# A nanobody against an archaeal MoaD/ThiS protein

The binder covers a strand surface of the target, the edge of a charged helix beside it, and a proline-rich C-terminal tail ending in paired glycines. The target is a MoaD/ThiS family protein from a Thermoprotei archaeon, and the binder is a nanobody of 122 residues. All structures and outcomes here are computed predictions, not laboratory measurements.

Target: MIVNDSSMRLYVRFYARIKEEMGREAVNLNVKGSAMNIIDLLRILSKDKKMRKGTLIDYYLQGKLLIAVNEEIIRRNEEGKLILKDGDIIDIMPLPSGG

Starting binder: QVQLVESGGGLVQAGASLRLSCAASGSISSSSILYMGWYRQAPGKQRELVAAINTVLDTINYADSVKGRFTISRDRAKNMVYLQMNSLKPEDTAVYYCNFELIYSSGLPDSWGQGTQVTVSS

Backbone model:
Amino acid sequence: MIVNDSSMRLYVRFYARIKEEMGREAVNLNVKGSAMNIIDLLRILSKDKKMRKGTLIDYYLQGKLLIAVNEEIIRRNEEGKLILKDGDIIDIMPLPSGG
Amino acid sequence: QVQLVESGGGLVQAGASLRLSCAASGSISSSSILYMGWYRQAPGKQRELVAAINTVLDTINYADSVKGRFTISRDRAKNMVYLQMNSLKPEDTAVYYCNFELIYSSGLPDSWGQGTQVTVSS
């Protein structure tokens, strides 16, 4: 196990169809580097599954995800700007279904 | 299985207001619900989302066509969900339904209420 002063622990939770696509309700991540944004996180999470129709990064690119960090919704134009910190809790869920 | 009953529709002129209510019969835990929503279906069109409450974050999403005119709310003690519709337009004419999207399943449940007709004349 490699531990350095720039690693961080993230707790990511998945809801509804996102949970089904990921095959799990939550994941604990240990990641290197202190300069990781939401986009970086989504890329890491997408690599933990085979690419399939409706993958996490695809949902993001289509504007179909709602993402919160510590219960605060991240605005669509802010995902590349927010730097994640050790201990952050991230909720990833779909936008409401259209009917 | 919860049953949903919509009420409060009617025939009104453009510019009027209506308040829709959704009664959930039976017990439903808010911890099992991701979204509480109002939907509508006009003749010949697919059902569409009008407004939804995110129960995890306590935030609200509105369709662009109703922003600033409609307000969704709930009364947790009474298992009631409401839609206040102000400045109604003829294009708001539809049958309105409520439904809940659950945390643990994909999409909306198959069960829908009868809906409540809203008709807006010029």

Numbering runs sequentially along each chain and follows no antibody scheme. Each step mutates the current lead, initially the starting binder, and is compared with it.

## CDR3 at the helix

Step 1 makes S106L, replacing a binder serine that hydrogen-bonds to the target's E20. Against the current lead, the variant loses on predicted affinity. Leucine rests against target R17 and E20, but the hydrogen bond is gone and binder L108 leaves target G99. A nonpolar group probably suits these charged neighbours poorly.

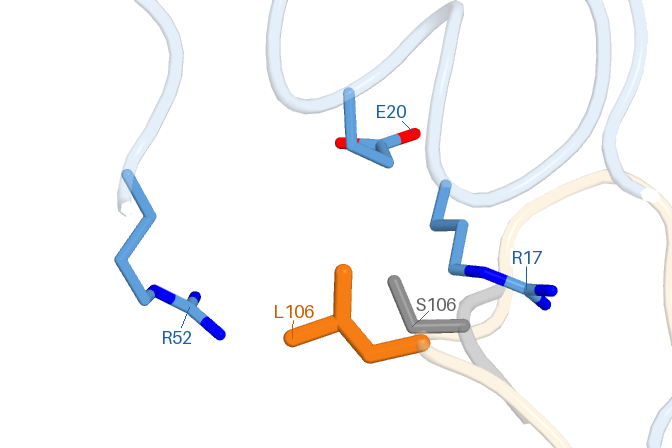
S106L near target R17 and E20, with the old side chain gray, the new one orange and target residues blue. The close-ups each come from a single predicted structure, whose polar contacts are dashed; the description keeps to bonds found in a majority of the models.

Step 2 combines Y104H+S106M, changing the same serine and a tyrosine that lies against target K19. Computationally, this binder compares unfavorably with the lead. Histidine only grazes target A16, K19 and E20, while methionine meets R17 without bonding to E20. Binder L108 again leaves G99. Either mutation could be responsible.

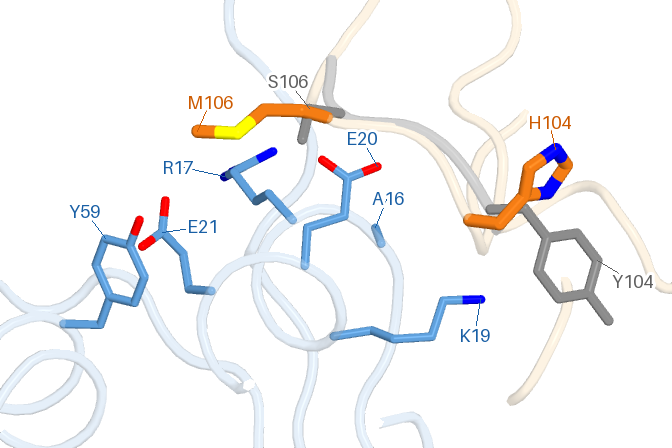
Y104H+S106M near target A16, R17, K19 and E20.

Step 3 tries S106I at the same partner of E20. Against the target, it makes for a worse binder in the prediction. Isoleucine touches R17 and E20, and binder V56 loses target M93. Every hydrophobic replacement so far gives up the serine's hydrogen bond, a plausible common cost.

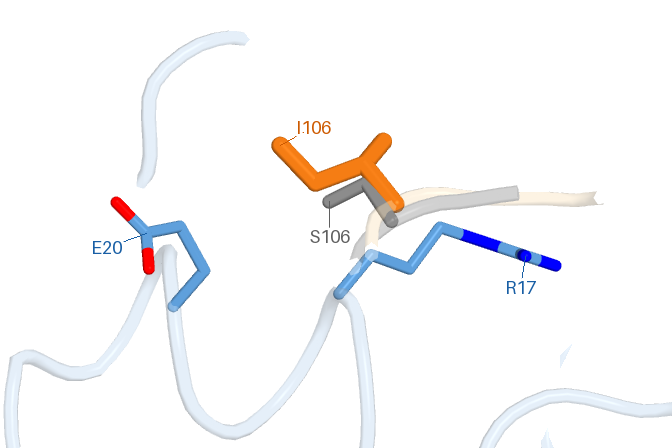
S106I beside target R17 and E20.

## The tail and its neighbouring strands

Step 4 introduces L34V+Y35R in CDR1. Binder L34 contacts target Y15 and P94, while Y35 lies along L95 and P96 and hydrogen-bonds to the backbone of P94. In models of the complex, the variant binds far less favorably than the lead. No reliable pose emerges. Shortening the leucine or adding charge beside the nonpolar tail could each do harm.

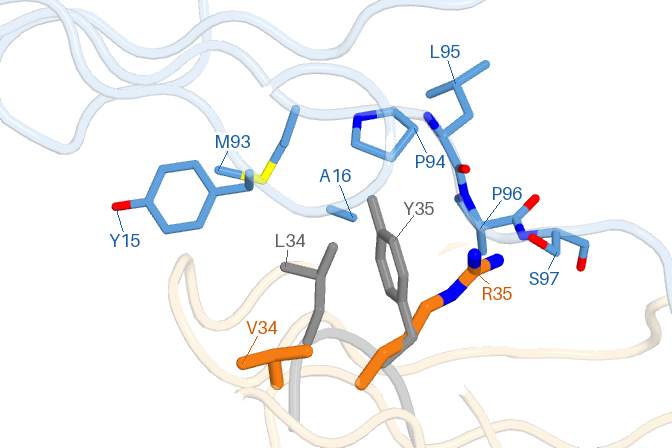
L34V+Y35R laid onto the earlier pose, near target Y15, P94, L95 and P96.

Step 5 makes L108Y, where the binder's leucine lies against target S97 and G99. With this mutation, the binder ends up with much weaker predicted binding. Its placement is uncertain, so the suggestion that tyrosine crowds the tail's tip is only an inference.

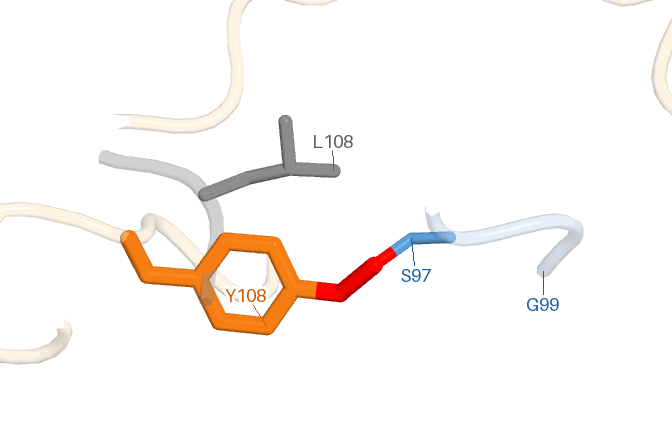
L108Y near target S97 and G99.

Step 6 tests Y35K+L108Y, changing the binder's contacts with both P94–P96 and the tail's tip. If the pair is applied, binding is expected to fall sharply. The complex cannot be placed with confidence. Since L108Y is very costly alone, little is learned about the lysine.

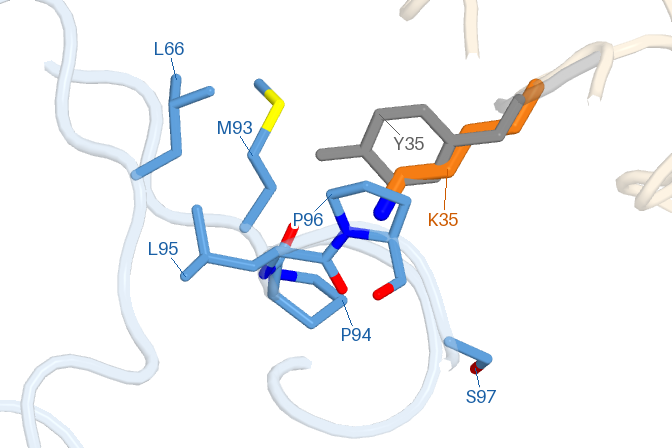
Y35K laid onto the earlier pose, near target P94, L95 and P96.

Step 7 makes V56M+E101L. Binder V56 touches target Y15 and M93, while E101 forms a salt bridge with R17 and hydrogen-bonds to S97, including its backbone. Against the lead, the variant loses heavily on predicted affinity. There is no dependable pose. Leucine cannot reproduce the glutamate's polar bonds, though methionine may share the blame.

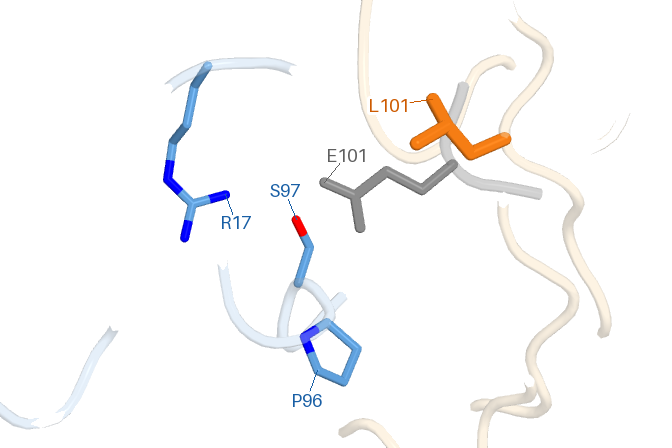
E101L laid onto the earlier pose, near target R17, P96 and S97.

Step 8 makes N61I in CDR2, where the binder's asparagine touches target P96. Computationally, the variant binds comparably to the lead, and it is not kept. Isoleucine still reaches only P96. Along the tail, binder Y39 trades G99 for S97, and W112 picks up G98 as L49 loses its contact and backbone bond there. These shifts may cancel out.

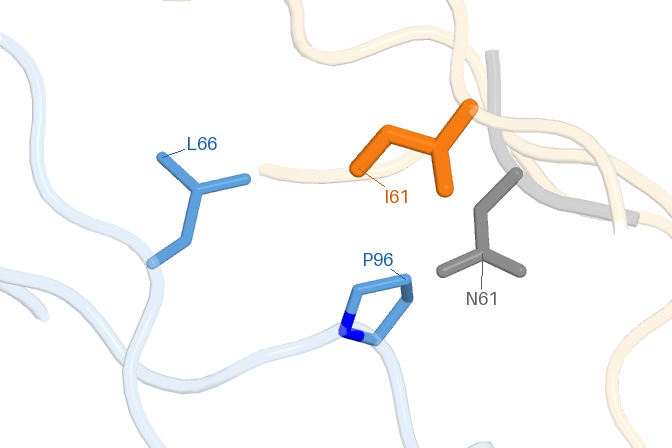
N61I near target L66 and P96.

Step 9 pairs Y35D+E101P, replacing the binder's partners for P94–P96 and for R17 and S97. Against the target, this makes for a far worse binder in the model. No convincing pose results. Aspartate lacks the ring that covers the tail, and proline lacks the carboxylate, but their effects cannot be separated.

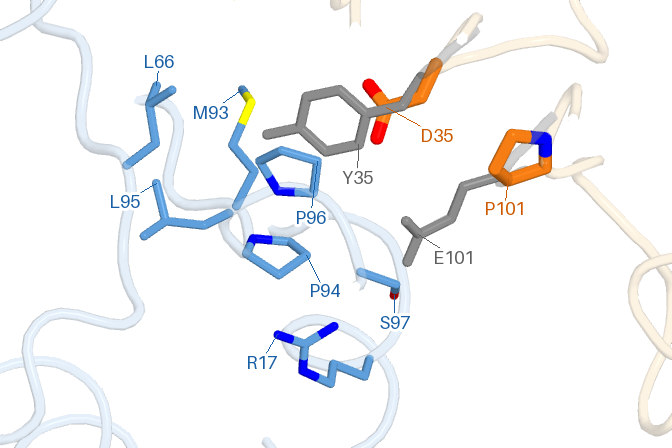
Y35D+E101P laid onto the earlier pose, near target R17 and P94–S97.

Step 10 makes T59S, trimming a binder threonine that contacts target I73. In the modelled complex, the variant binds about as favorably as the lead, which stays. Serine only brushes I73, suggesting that the lost methyl group contributes little.

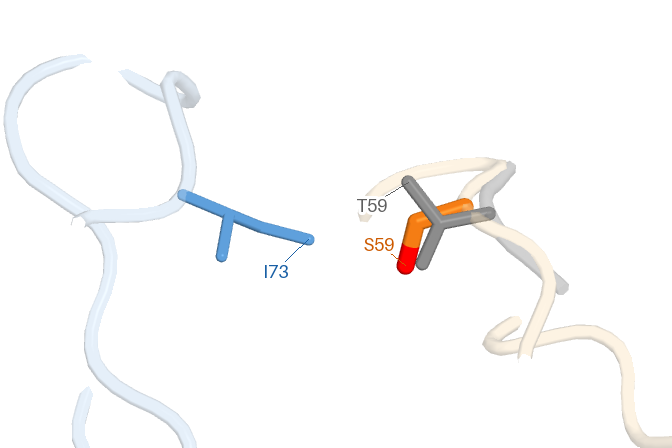
T59S beside target I73.

Step 11 makes L34K at the binder leucine that touches target Y15 and P94. As for predicted binding, the variant ends up far weaker. Its pose is unresolved, but placing a charge against aromatic and proline rings is a likely penalty.

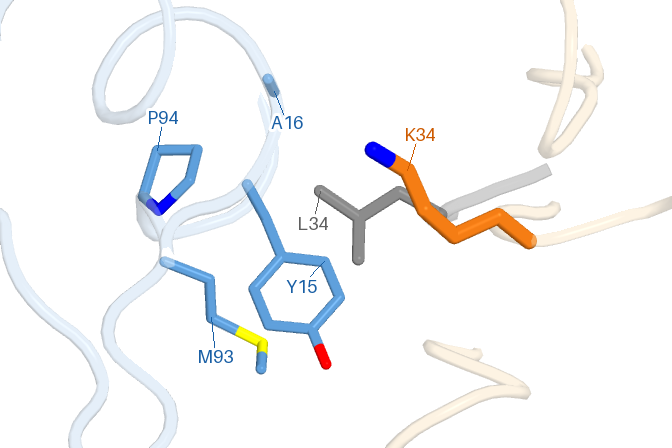
L34K laid onto the earlier pose, near target Y15 and P94.

Step 12 combines L34M+G107A, changing that leucine and a binder glycine in faint contact with target S97. With both applied, binding is predicted to drop steeply. The model offers no trustworthy pose. Methionine may fit less snugly, or alanine may restrict the CDR3 backbone.

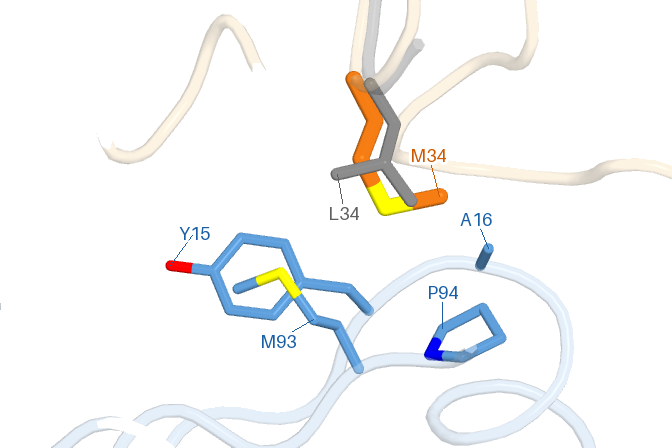
L34M near target Y15, A16, M93 and P94.

## Around L66, Y15 and the helix edge

Step 13 makes N61F, replacing the binder asparagine next to target P96. Against the lead, the variant wins on predicted affinity and becomes the current lead. Phenylalanine reaches target L66 and L95 as well as P96. Binder L57 also gains L66, although L108 loses G99. The ring apparently spans a hydrophobic patch that asparagine and isoleucine only border.

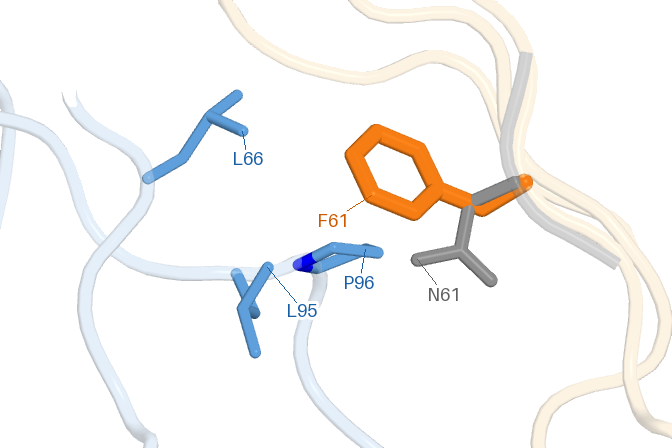
N61F with target L66, L95 and P96.

Step 14 makes L34S, shrinking the binder's contact with target Y15 and P94. Computationally, this binder compares very unfavorably with the new lead. No pose is well supported. Serine probably leaves too little nonpolar surface to cover those rings.

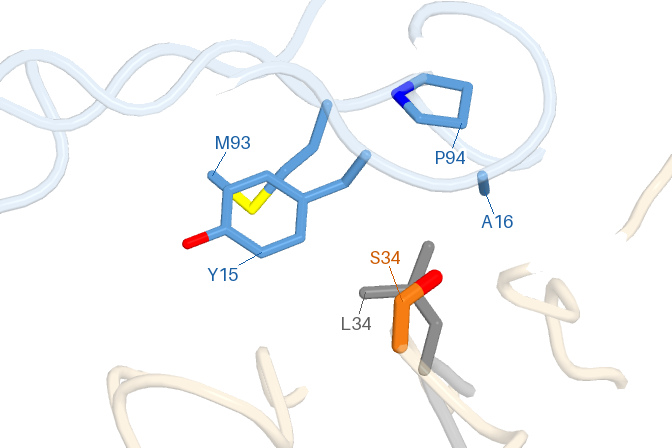
L34S near target Y15 and P94.

Step 15 tests L57F+I103P. Binder L57 touches target L66, A68, E71, I73 and M93, while I103 contacts Y15 and shares a backbone hydrogen bond with A16. Against the target, the pair makes for a poorer predicted binder. F57 gains D91 but loses L66. P103 retains the backbone bond, yet both it and binder L34 lose Y15. Reduced hydrophobic contact at either site could explain the result.

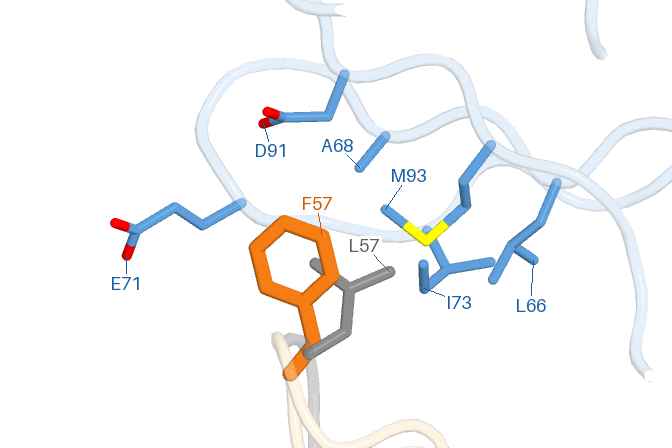
L57F near target L66, A68, I73, D91 and M93.

Step 16 makes Y104H+S105R. In the current lead, binder Y104 only skims target K19 and E20, and S105 skims A16, R17 and E20. In models of the complex, the variant binds more favorably, and both mutations are carried forward. The new side chains touch the same residues just as lightly, so contacts do not explain the gain. Arginine might be attracted to E20, but neither mutation can be credited separately.

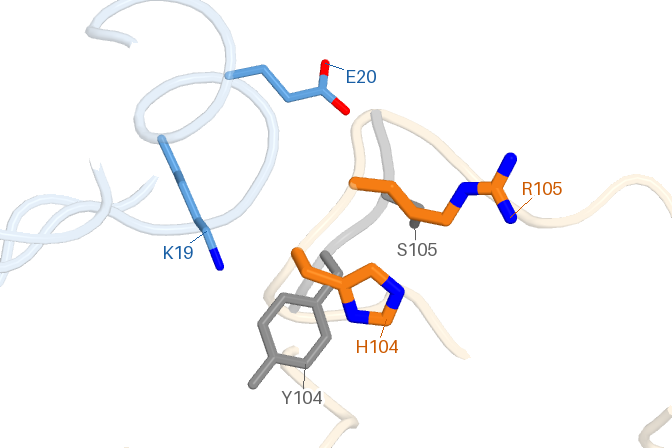
Y104H+S105R near target K19 and E20.

Step 17 applies the reversions F61N+R105S, removing the binder's ring from target L66, L95 and P96 and its arginine from the helix edge. The binder ends up with far weaker predicted binding. Asparagine hardly reaches P96, binder L57 loses L66, and S106 loses R17. Binder E101 regains its salt bridge with R17, absent in the lead, but this evidently does not compensate.

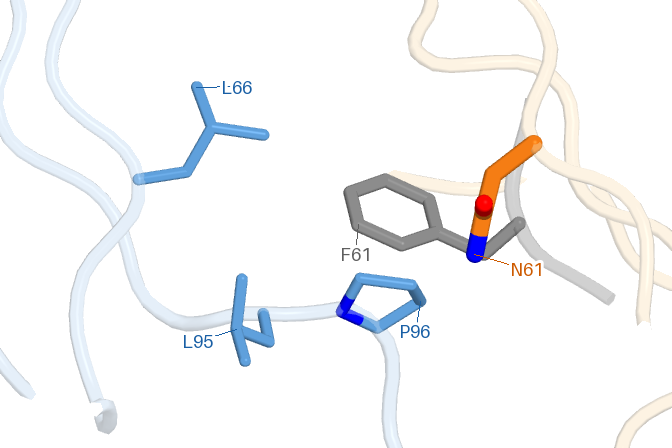
F61N near target L66, L95 and P96.

Step 18 makes L34F, enlarging the binder residue that meets target Y15 and P94. If it is applied, binding is expected to go down. Phenylalanine adds A16 and M93, but binder L57 loses L66 and E71, and I103 loses Y15. The ring seems to gain its contacts by displacing others.

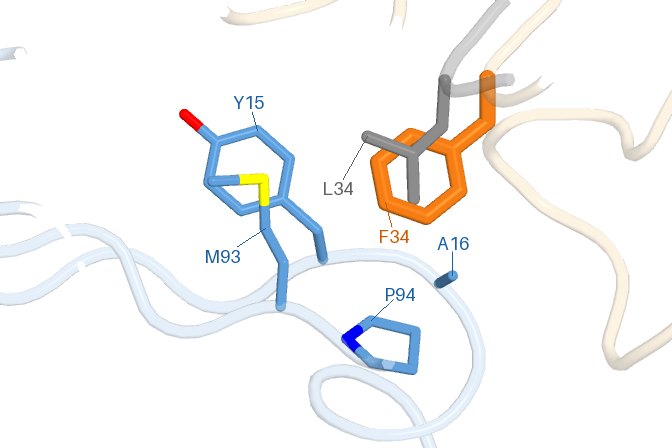
L34F with target Y15, A16, M93 and P94.

Step 19 makes F61N alone, again withdrawing the ring from target L66, L95 and P96. Against the lead, the variant loses heavily on predicted affinity. Asparagine only grazes P96 and binder L57 loses L66, although S106 gains a hydrogen bond to E20. This isolates F61 as a major contributor, probably through hydrophobic packing.

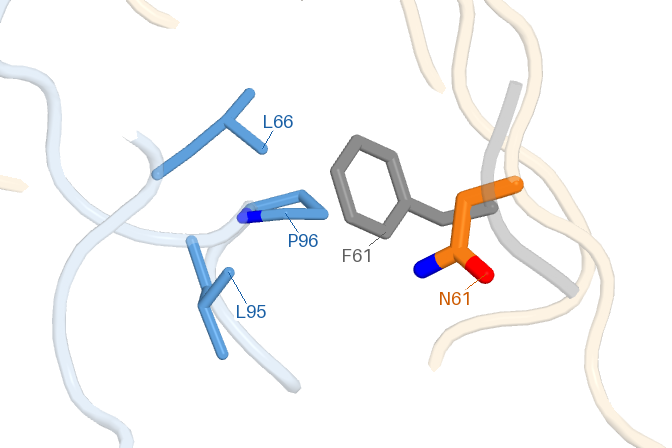
The single mutation F61N beside target L66, L95 and P96.

## The whole interface

The best design is the lead from step 16, carrying N61F+Y104H+S105R. It is predicted to bind far better than the starting binder, with moderate confidence in the modelled interface.

Final binder: QVQLVESGGGLVQAGASLRLSCAASGSISSSSILYMGWYRQAPGKQRELVAAINTVLDTIFYADSVKGRFTISRDRAKNMVYLQMNSLKPEDTAVYYCNFELIHRSGLPDSWGQGTQVTVSS

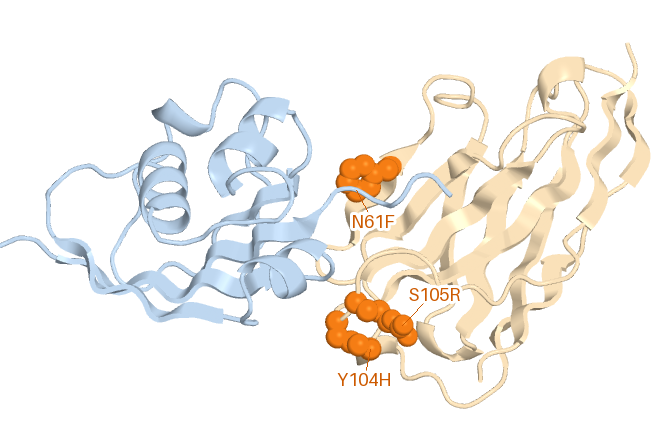
The final complex, with the target pale blue, the binder pale orange and side chains that differ from the start as orange spheres.

The predictions favor hydrophobic coverage of the target's strands and the base of its tail. Binder position 61 does best with phenylalanine, spanning L66, L95 and P96. Position 34 prefers leucine against Y15 and P94, with lysine, serine and phenylalanine all to be avoided. Position 108 favors leucine over tyrosine at the tail's tip, while position 59 tolerates threonine or serine.

Binder Y35, V56, L57, E101 and I103 are reasonable to retain, though they are changed only in pairs. E101 keeps its hydrogen bonds to target S97 in the final model, without the R17 salt bridge. At the charged helix, the predictions favor H104 and R105 together, and a small polar serine at 106 over larger hydrophobic side chains.